A single arginine stood among the tyrosines, leucines and acidic residues of our site, the only positively charged side chain in the patch. It belonged to our target, a Tox-PL-2 domain-containing protein from Cyanobacteriota, and the sequence used may represent just one domain.

The target sequence: MIPISIEQIYKLKEIIAKYKNLECVECAQAIQDYLVSQRISGKRLKLYTGSGIGRDSYIYDESVSGDAISINGRHQGIMIIIDGVEMIFDNHHPDGVTRNQWLANLLFYNKLYNGQQFQITEEAF

The starting binder, a nanobody of 115 residues: QLQLVESGGGLVQAGGSMRLSCAASRNIADDDMGWHRQAPGKQRELVAKIDRYGTTEADSVKGRFTISRDNTKNTVYLQMNSLKVEDTAVYYCAAYSDYYKKLYWGQGTQVTVSS

Computed backbone of the complex, before any changes:
């Protein structure tokens, strides 16, 4: 297993900077493609609110503006281990954020008001 | 844009009462309004909500806390009675606008319940 270098982390930041809000899938794919090319292992995390329509199709990130970061109930990020810590990179976090903080910051209506949690799918690469 | 400003927090002894206010910068009659709290090291949790269908309180505060709204003042209140040490947290006002598809938060007000 090859640990990620400081230079490679800066490259991730450059890659992520190319992507806008609502482009999480394209961003996640670009991050994964780069990491695979560098022989760095990780996971693609796929989040689902349980609904692709209605108010639960809107996902918000508490660390970003009040605008929705997803409108189809789905969001993705790339997880890699940095210094023993699970770090997530997505189109809104070019510097990365811990897995626990990423999940705590992501909200949808029924999470906020009825205690529902994301459905999570993890795909190793 | 919507600004929410909480007030009314502070130090209170267990068994006491306190009322929090959340002043909104626009009419909030059509928004789903809520109070949430976050104790140190814990995730933010729903305390109470008010929408067009009525109010709901979390089980942990049911019978002790009451959410209300005065639309003429664009203000939401949280009346907290029979306070316990475990109610100590930062309390946040939230507004969900279904029309704008936006979620707004206030800055929070500290409530500290001492034994």
């Amino acid at each position: 297993m090859i640990p990620i270098s400081i230079e490679q982390i800066y490259k991730l930041k450059e890659i992520i900077a190319k992507y806008k809000n609502l482009e999480c899938v394209e961003c996640a794919q670009a991050i994964q493609d780069y990491l695979v090319s560098q022989r760095i292992s990780g996971k693609r995390l796929k989040l689902y609110t349980g609904s692709g329509i209605g108010r639960d199709s809107y996902i918000y990130d508490e660390s970003v503006s009040g605008d929705a970061i997803s409108i189809n109930g789905r969001h993705q990020g790339i997880m890699i281990i940095i210094d023993g810590v699970e770090m997530i990179f997505d189109n809104h976090h070019p510097d990365g954020v811990t897995r626990n903080q990423w999940l705590a910051n992501l909200l949808f209506y029924n999470k906020l008001y009825n205690g529902q949690q994301f459905q999570i799918t993890e795909e190793a690469f | 844009q919507l600004q929410l400003v909480e007030s009314g927090g502070g130090l209170v002894q267990a068994g006491g009462s306190m009322r929090l206010s959340c002043a909104a910068s626009r009419n909030i009659a059509d928004d789903d309004m809520g109070w949430h709290r976050q104790a140190p090291g814990k995730q933010r949790e729903l305390v109470a909500k008010i929408d067009r269908y009525g109010t709901t309180e979390a089980d942990s505060v049911k019978g002790r806390f009451t959410i209300s709204r005065d639309n003429t003042k664009n203000t939401v209140y949280l009346q907290m009675n029979s306070l316990k040490v475990e109610d100590t947290a930062v309390y946040y006002c939230a507004a969900y606008s279904d029309y704008y598809k936006k979620l707004y938060w206030g800055q929070g007000t500290q409530v500290t319940v001492s034994s």

Nothing here was measured at the bench; the structures and all effects on binding were computed predictions. Residues are numbered sequentially along each chain, without an antibody numbering scheme. Each mutant was built on the current lead and compared with it, beginning with the starting nanobody.

## Mutant 1: D32F/Y96H

We began beside that arginine, the target's R55. Binder D32, in CDR1, formed a salt bridge with it and a hydrogen bond to target Y109, while Y96, in CDR3, lay against target R55, Y60 and Y109.

By the score, D32F/Y96H was inferior to the starting design. It could not be placed reliably on the target, so I can only suggest that losing the charge pair, altering the packing at 96, or both were responsible.

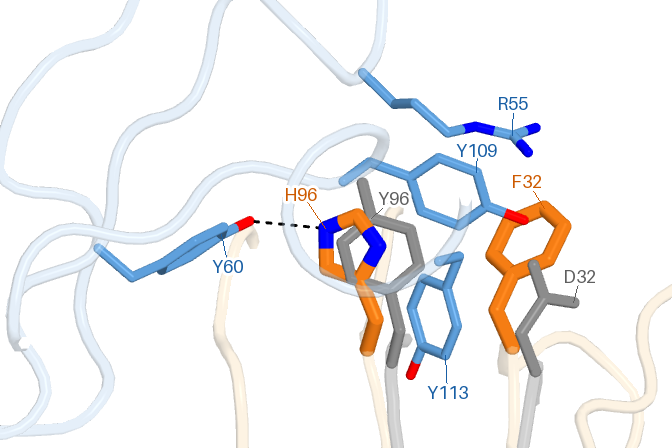
D32F/Y96H near target R55, Y60, Y109 and Y113, with old side chains in gray, new ones in orange and target residues in blue. Throughout, dashed lines are the polar contacts of just the one model drawn; some don't hold up in repeat predictions, and the text doesn't count them.

## Mutant 2: K102M/L103V

Further along CDR3, K102 paired with the target's D67, and L103 nestled against target Y60, L107 and L112.

This mutant proved far inferior, and its binding geometry was uncertain. Methionine cannot form a salt bridge, and valine may have been too short to reach leucine's hydrophobic partners.

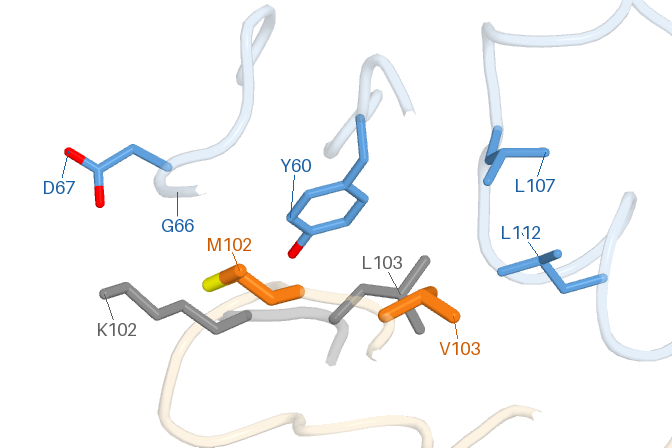
K102M/L103V with target Y60, G66, D67, L107 and L112.

## Mutant 3: Y96M/L103Y

Here CDR3 lost a ring at one position and gained one at another. Both original residues touched target Y60, with Y96 also meeting R55 and Y109, and L103 the two target leucines.

The score put the pair far below the current lead. No dependable complex emerged, but tyrosine may have been too bulky for the space around 103.

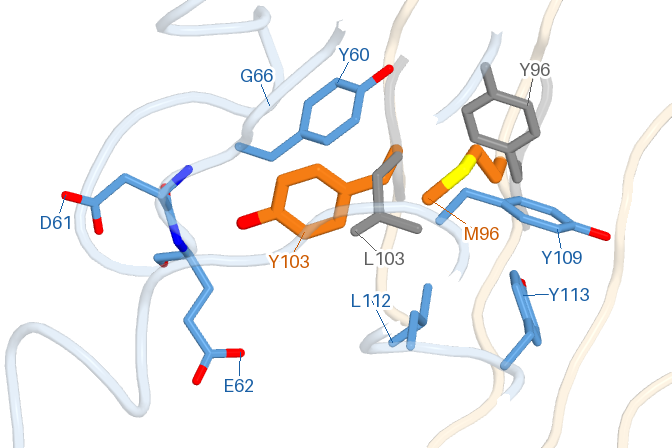
Y96M/L103Y beside target Y60, E62, Y109, L112 and Y113.

## Mutant 4: Y53D/Y96L

Two binder tyrosines were replaced together. Y53, in CDR2, had no consistent partner, whereas Y96 rested on target R55, Y60 and Y109.

The result was superior by the score and became the current lead. L96 kept the contacts with Y60 and Y109, and D53 just grazed Y109. Nearby, binder D51 took over from D32 in hydrogen bonding to Y109. The backbone of binder K101 switched its hydrogen bond from target Y60 to A68, and binder K102 met target G66. Leucine may have let CDR3 settle differently, although either substitution could have brought the gain.

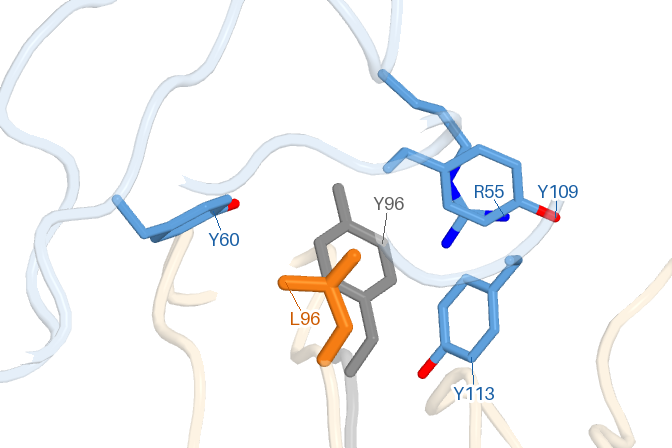
Y96L among target R55, Y60, Y109 and Y113.

## Mutant 5: D98E/L103T

In CDR3, D98 only brushed target R55. L103 held its three hydrophobic partners and also made a backbone hydrogen bond with target G66.

D98E/L103T was far inferior to the current lead, with no trustworthy placement. Short, polar threonine probably suited that hydrophobic patch poorly, though the longer acid at 98 could also have hurt.

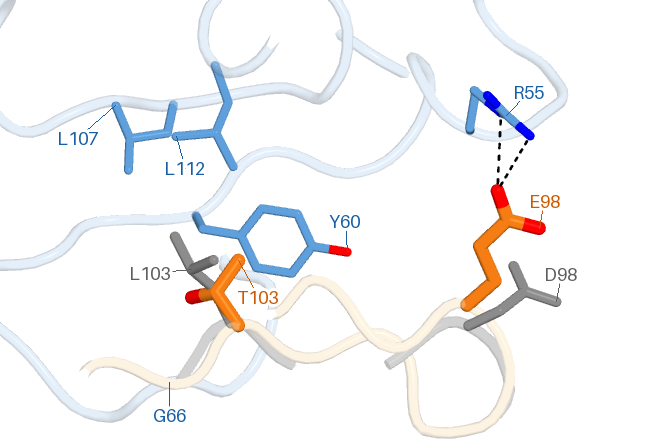
D98E/L103T with target R55, Y60, G66, L107 and L112.

## Mutant 6: G34M/K102F

G34, in CDR1, scarcely reached target Y113. K102 lay along target G66 and D67, forming a salt bridge with the latter.

By the score, this was essentially a tie, and the current lead stayed. M34 pressed against Y113, F102 still covered G66 and D67, and binder Y100 engaged target R55, Y58 and Y60. However, the salt bridge at 102 was gone, and binder D32 let go of target R55, Y109 and Y113. Gains and losses plausibly cancelled.

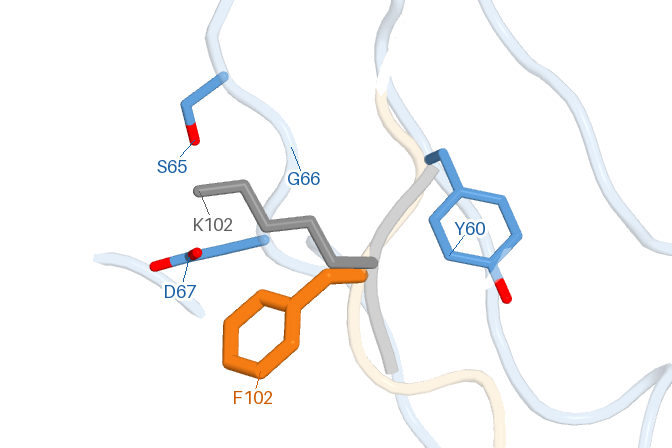
K102F beside target Y60, S65, G66 and D67.

## Mutant 7: R52I/T56E

Both substitutions fell in CDR2, where R52 sat near the like charge of target R55 and T56 had no stable contact.

The mutant came out inferior by the score. I52 made only glancing contact with R55, E56 found no partner, and binder L103 lost its packing against target L107. Any relief from charge repulsion was apparently outweighed, perhaps by that loss.

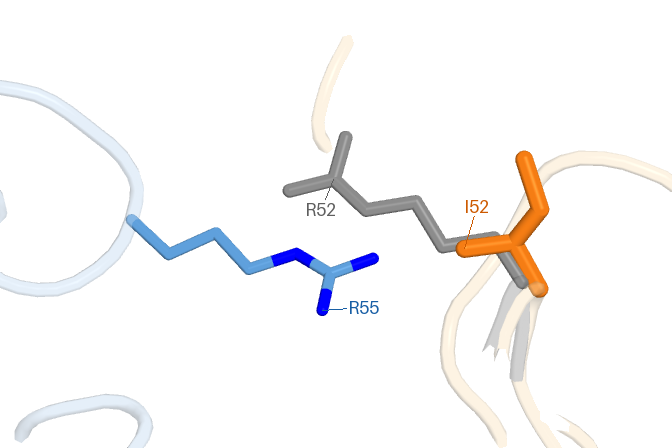
R52I next to target R55.

## Mutant 8: R52E/K101G

This pair reversed the charge facing target R55 and removed the side chain of CDR3's K101. That lysine leaned on target Y58 while its backbone bonded to A68.

It scored as far inferior, and no reliable arrangement was found. Glycine offers Y58 no side chain and may also have made the loop too flexible.

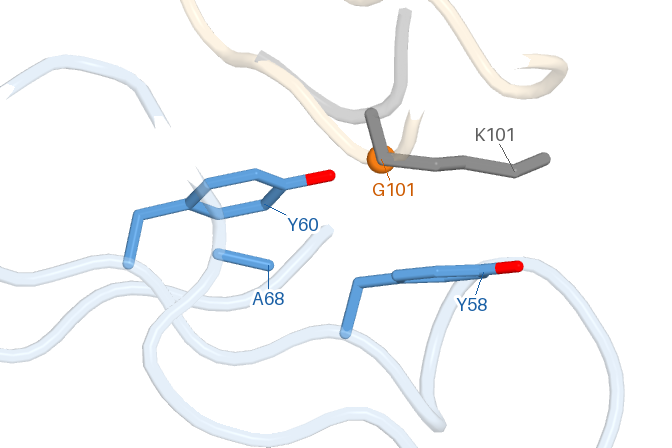
K101G with target Y58, Y60 and A68.

## Mutant 9: K49N/L96H

K49, in CDR2, rested against target Y113, and L96 against target Y60 and Y109.

Replacing both gave a far inferior design whose position on the target was unresolved. Asparagine and histidine probably offered these tyrosines less nonpolar surface. Histidine at 96 had now appeared in two inferior mutants, though never alone.

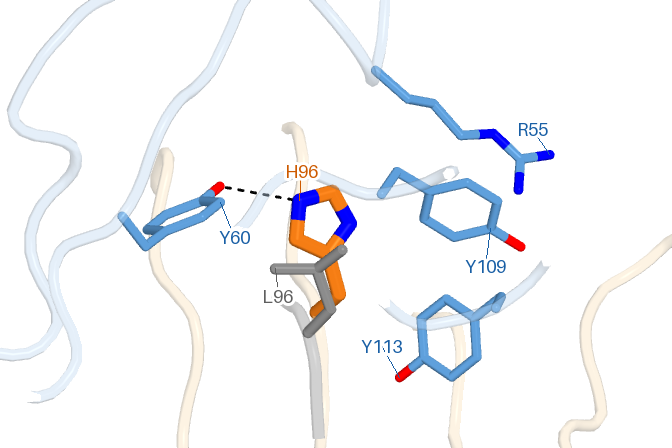
L96H among target R55, Y60, Y109 and Y113.

## Mutant 10: R52E/K101M

The charge reversal near target R55 returned, this time with methionine replacing the lysine that contacted target Y58 and A68.

The score judged it inferior. E52 formed no lasting contact, so the opposite charges did not pair. M101 retained Y58 but lost the backbone bond to A68, and binder D32 lost contact with target Y109 and Y113. The setback was smaller than with R52E/K101G, suggesting that a long side chain at 101 served better than none.

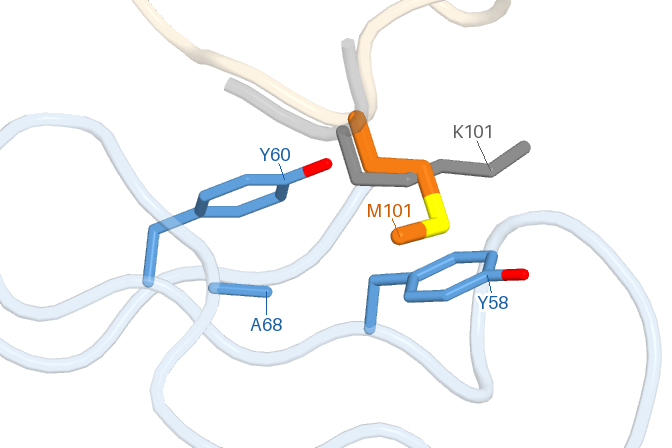
K101M with target Y58, Y60 and A68.

## Mutant 11: R52Y/A94W

Next came two aromatic substitutions, at R52 near target R55 and at A94, a CDR3 residue that lightly touched target Y113.

The current lead remained far superior by the score. The mutant had no convincing bound structure, but tryptophan in place of a small alanine could well have caused crowding.

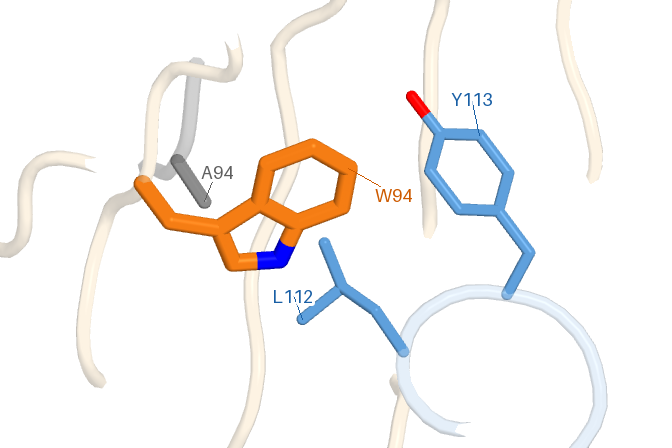
A94W beside target L112 and Y113.

## Mutant 12: K49R/D53Y

K49, lying on target Y113, kept its charge as arginine. D53, at the fringe of target Y109, reverted to tyrosine.

This combination was inferior by the score. R49 kept Y113 and hydrogen bonded to Y109, but brought its charge close to target R55, while Y53 had no steady partner. Repulsion, the loss of the aspartate, or both may have outweighed the new bond.

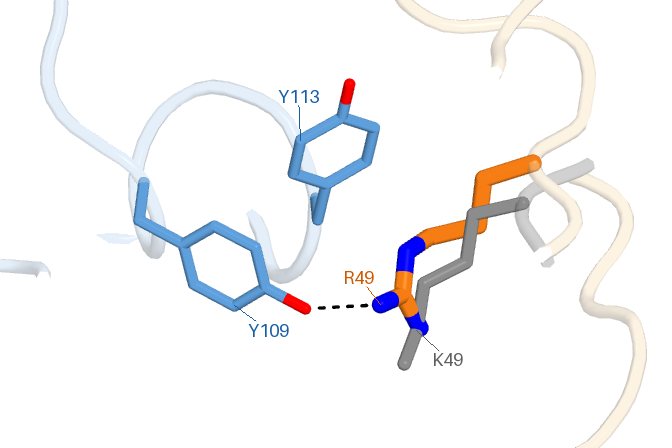
K49R with target Y109 and Y113.

## Mutant 13: G34I/K101F

Hydrophobic side chains replaced G34, which skimmed target Y113, and K101, the partner of target Y58 and A68.

The outcome was far inferior, with no credible model of the complex. Position 34 had accepted methionine in another pairing, so I would suspect isoleucine's branching or the rigid ring at 101.

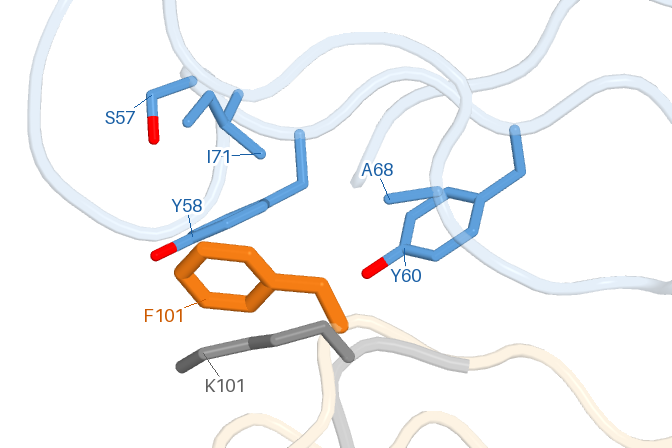
K101F, laid onto the earlier design's pose, with target S57, Y58, Y60, A68 and I71.

## Mutant 14: D31Y/T56E

One acid left CDR1 and another entered CDR2. Neither D31 nor T56 had any consistent contact with the target.

By the score the mutant was superior, and it took over as the current lead. The new residues had no steady partners either. Elsewhere, binder D98, Y104 and W105 gained packing against target R55, G66 and E62, respectively, while binder D32 lost contacts with Y109 and Y113, and D51 its bond to Y109. The effect was presumably indirect, since contacts at the substituted positions did not explain it.

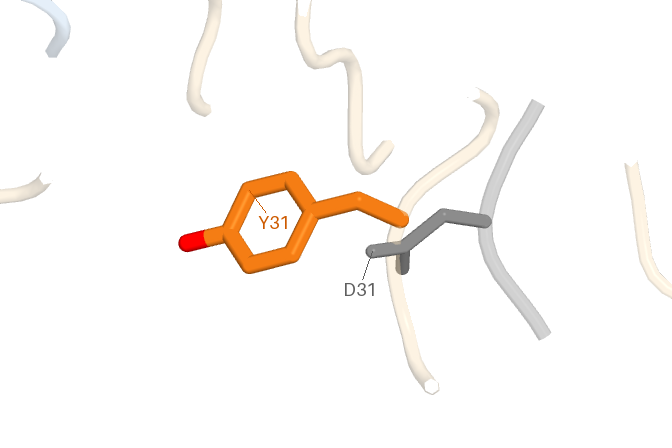
D31Y, with no target residue near enough to be drawn.

## Mutant 15: D98V/K101D

D98 now lay against target R55 and Y58 and formed a salt bridge with the arginine. K101 still contacted target Y58 and A68.

D98V/K101D turned out far inferior. V98 disengaged, and D101 kept only the backbone bond to A68. Binder Y100 picked up target R55, Y58 and Y60, but binder L96, L103 and Y104 lost target Y113, L107 and G66, respectively. The disturbance seemed to have spread along CDR3.

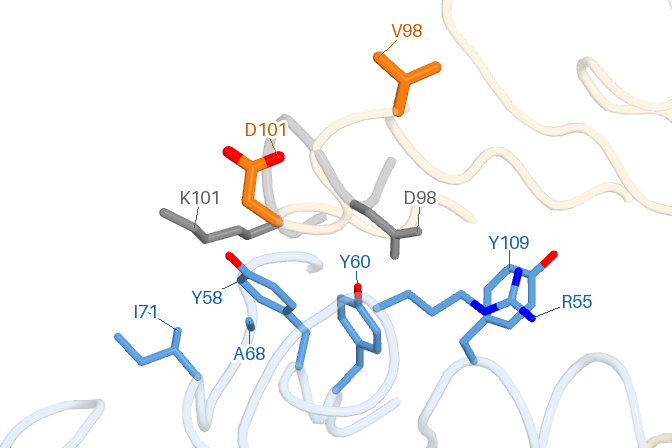
D98V/K101D with target R55, Y58, Y60, A68, I71 and Y109.

## Mutant 16: S97I/L103T

S97, in CDR3, made marginal contact with target Y60. L103 sat against target Y60, L107 and L112, its backbone bonded to G66.

The score was far inferior to the current lead's, and the bound orientation was uncertain. Every mutant lacking L103 had now fared badly, which pointed to a need for leucine's shape, although each carried a second substitution.

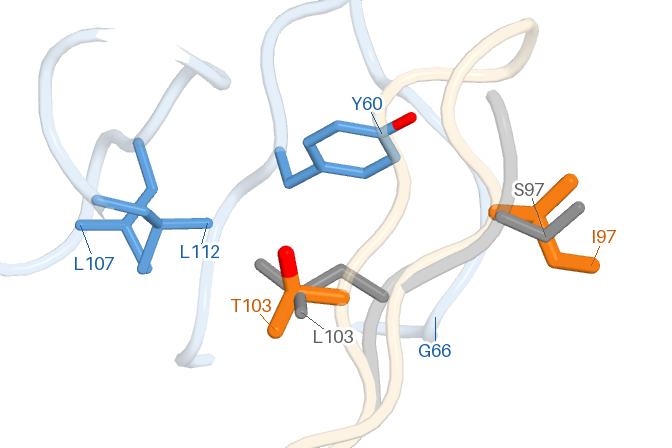
S97I/L103T, overlaid on the earlier design's pose, with target Y60, G66, L107 and L112.

## Mutant 17: K49M/D98W

Two charged residues became hydrophobic. K49 had been hydrogen bonding to target Y109 and resting on Y113, and D98 engaging target R55 and Y58.

This design was far inferior by the score and could not be positioned with confidence. Methionine lacks lysine's hydrogen bond donor, and tryptophan may have been too large for the space at 98.

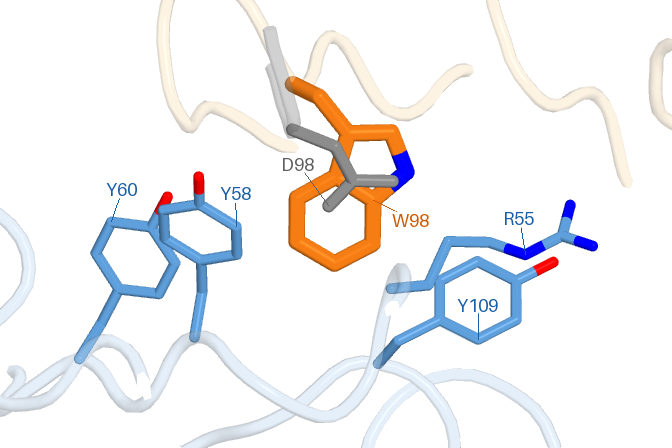
D98W near target R55, Y58, Y60 and Y109.

## Mutant 18: T55P/D98S

The binder's T55, in CDR2, had no regular partner. D98 touched target Y58 and held its salt bridge with target R55.

T55P/D98S was superior by the score and became the current lead. S98 stayed against both residues without the salt bridge, and P55 made no steady contact. A small polar side chain may have been enough at 98, or proline may have helped by stiffening CDR2; the two effects were not separated.

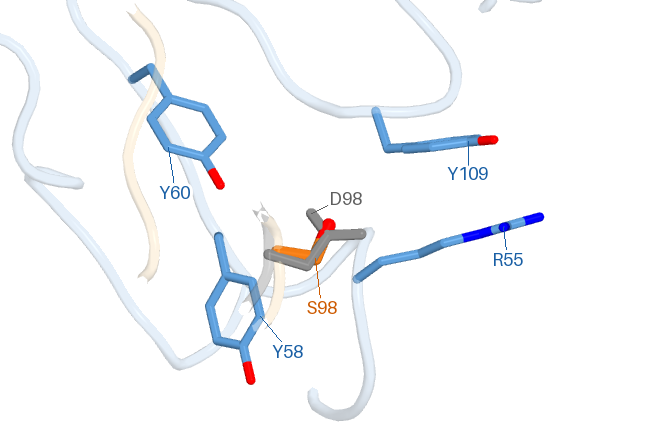
D98S near target R55, Y58, Y60 and Y109.

## Mutant 19: S98E/K102Y

Glutamate replaced the serine lying against target R55 and Y58, and tyrosine replaced the lysine paired with target D67.

Against the current lead, this was far inferior. E98 found no stable partner, and Y102 covered target G66 and D67 without a charge pair. Binder Y100 engaged target R55, Y58 and Y60, while binder K101 lost target I71 and L103 lost L107. Because a ring at 102 had been tolerated in G34M/K102F, I suspect glutamate's extra length, though that comparison involved an earlier lead.

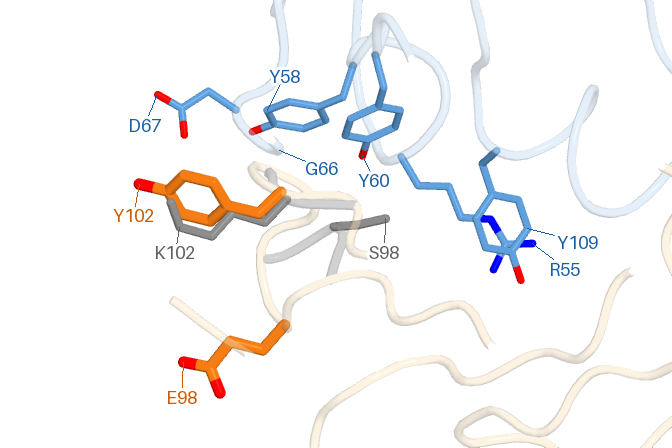
S98E/K102Y with target R55, Y58, Y60, G66, D67 and Y109.

## What the predictions favored

The best design overall was mutant 18, which carried D31Y/Y53D/T55P/T56E/Y96L/D98S. It was far superior to the start by the score, and its interface was predicted with confidence.

Its sequence: QLQLVESGGGLVQAGGSMRLSCAASRNIADYDMGWHRQAPGKQRELVAKIDRDGPEEADSVKGRFTISRDNTKNTVYLQMNSLKVEDTAVYYCAALSSYYKKLYWGQGTQVTVSS

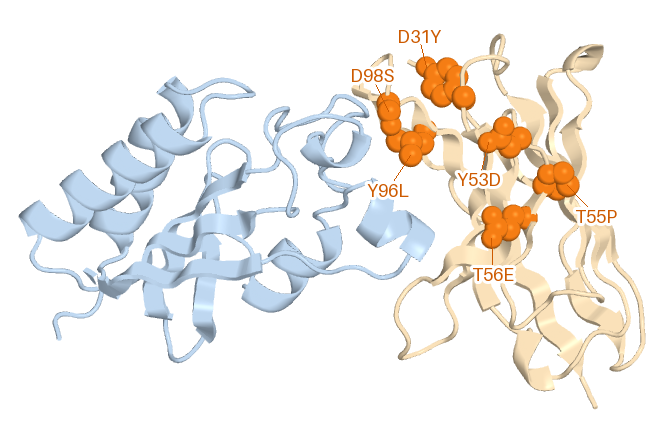
The whole final complex, with the target in pale blue, the binder in pale orange and side chains that differ from the start as orange spheres.

So what did this target want from a binder? The predictions favored a closely fitted CDR3, with leucine at 96 against target Y60, Y109 and Y113, and leucine at 103 against target Y60 and L107. They favored a small polar residue at 98, beside target R55 and Y58, where a salt bridge was dispensable. Lysine at 101 supplied a long side chain for target Y58 and I71, and the backbones of 101 and 103 bonded to target A68 and G66. Lysine at 102 paired with target D67, although phenylalanine was tolerated in one combination.

Around that loop, binder K49 met target Y109 and Y113. The framework contributed too: H36, L46 and W105 together covered target L107, L112 and Y113, and R44 paired with target E62.

Since the substitutions came in pairs, the warnings are inferences. The predictions favored keeping the binder's K49, R52, K101 and L103, and avoiding tryptophan at 94, histidine at 96, and long or hydrophobic side chains at 98. Around the target's arginine, they appeared to favor preserving the fit of the loops over adding an opposite charge.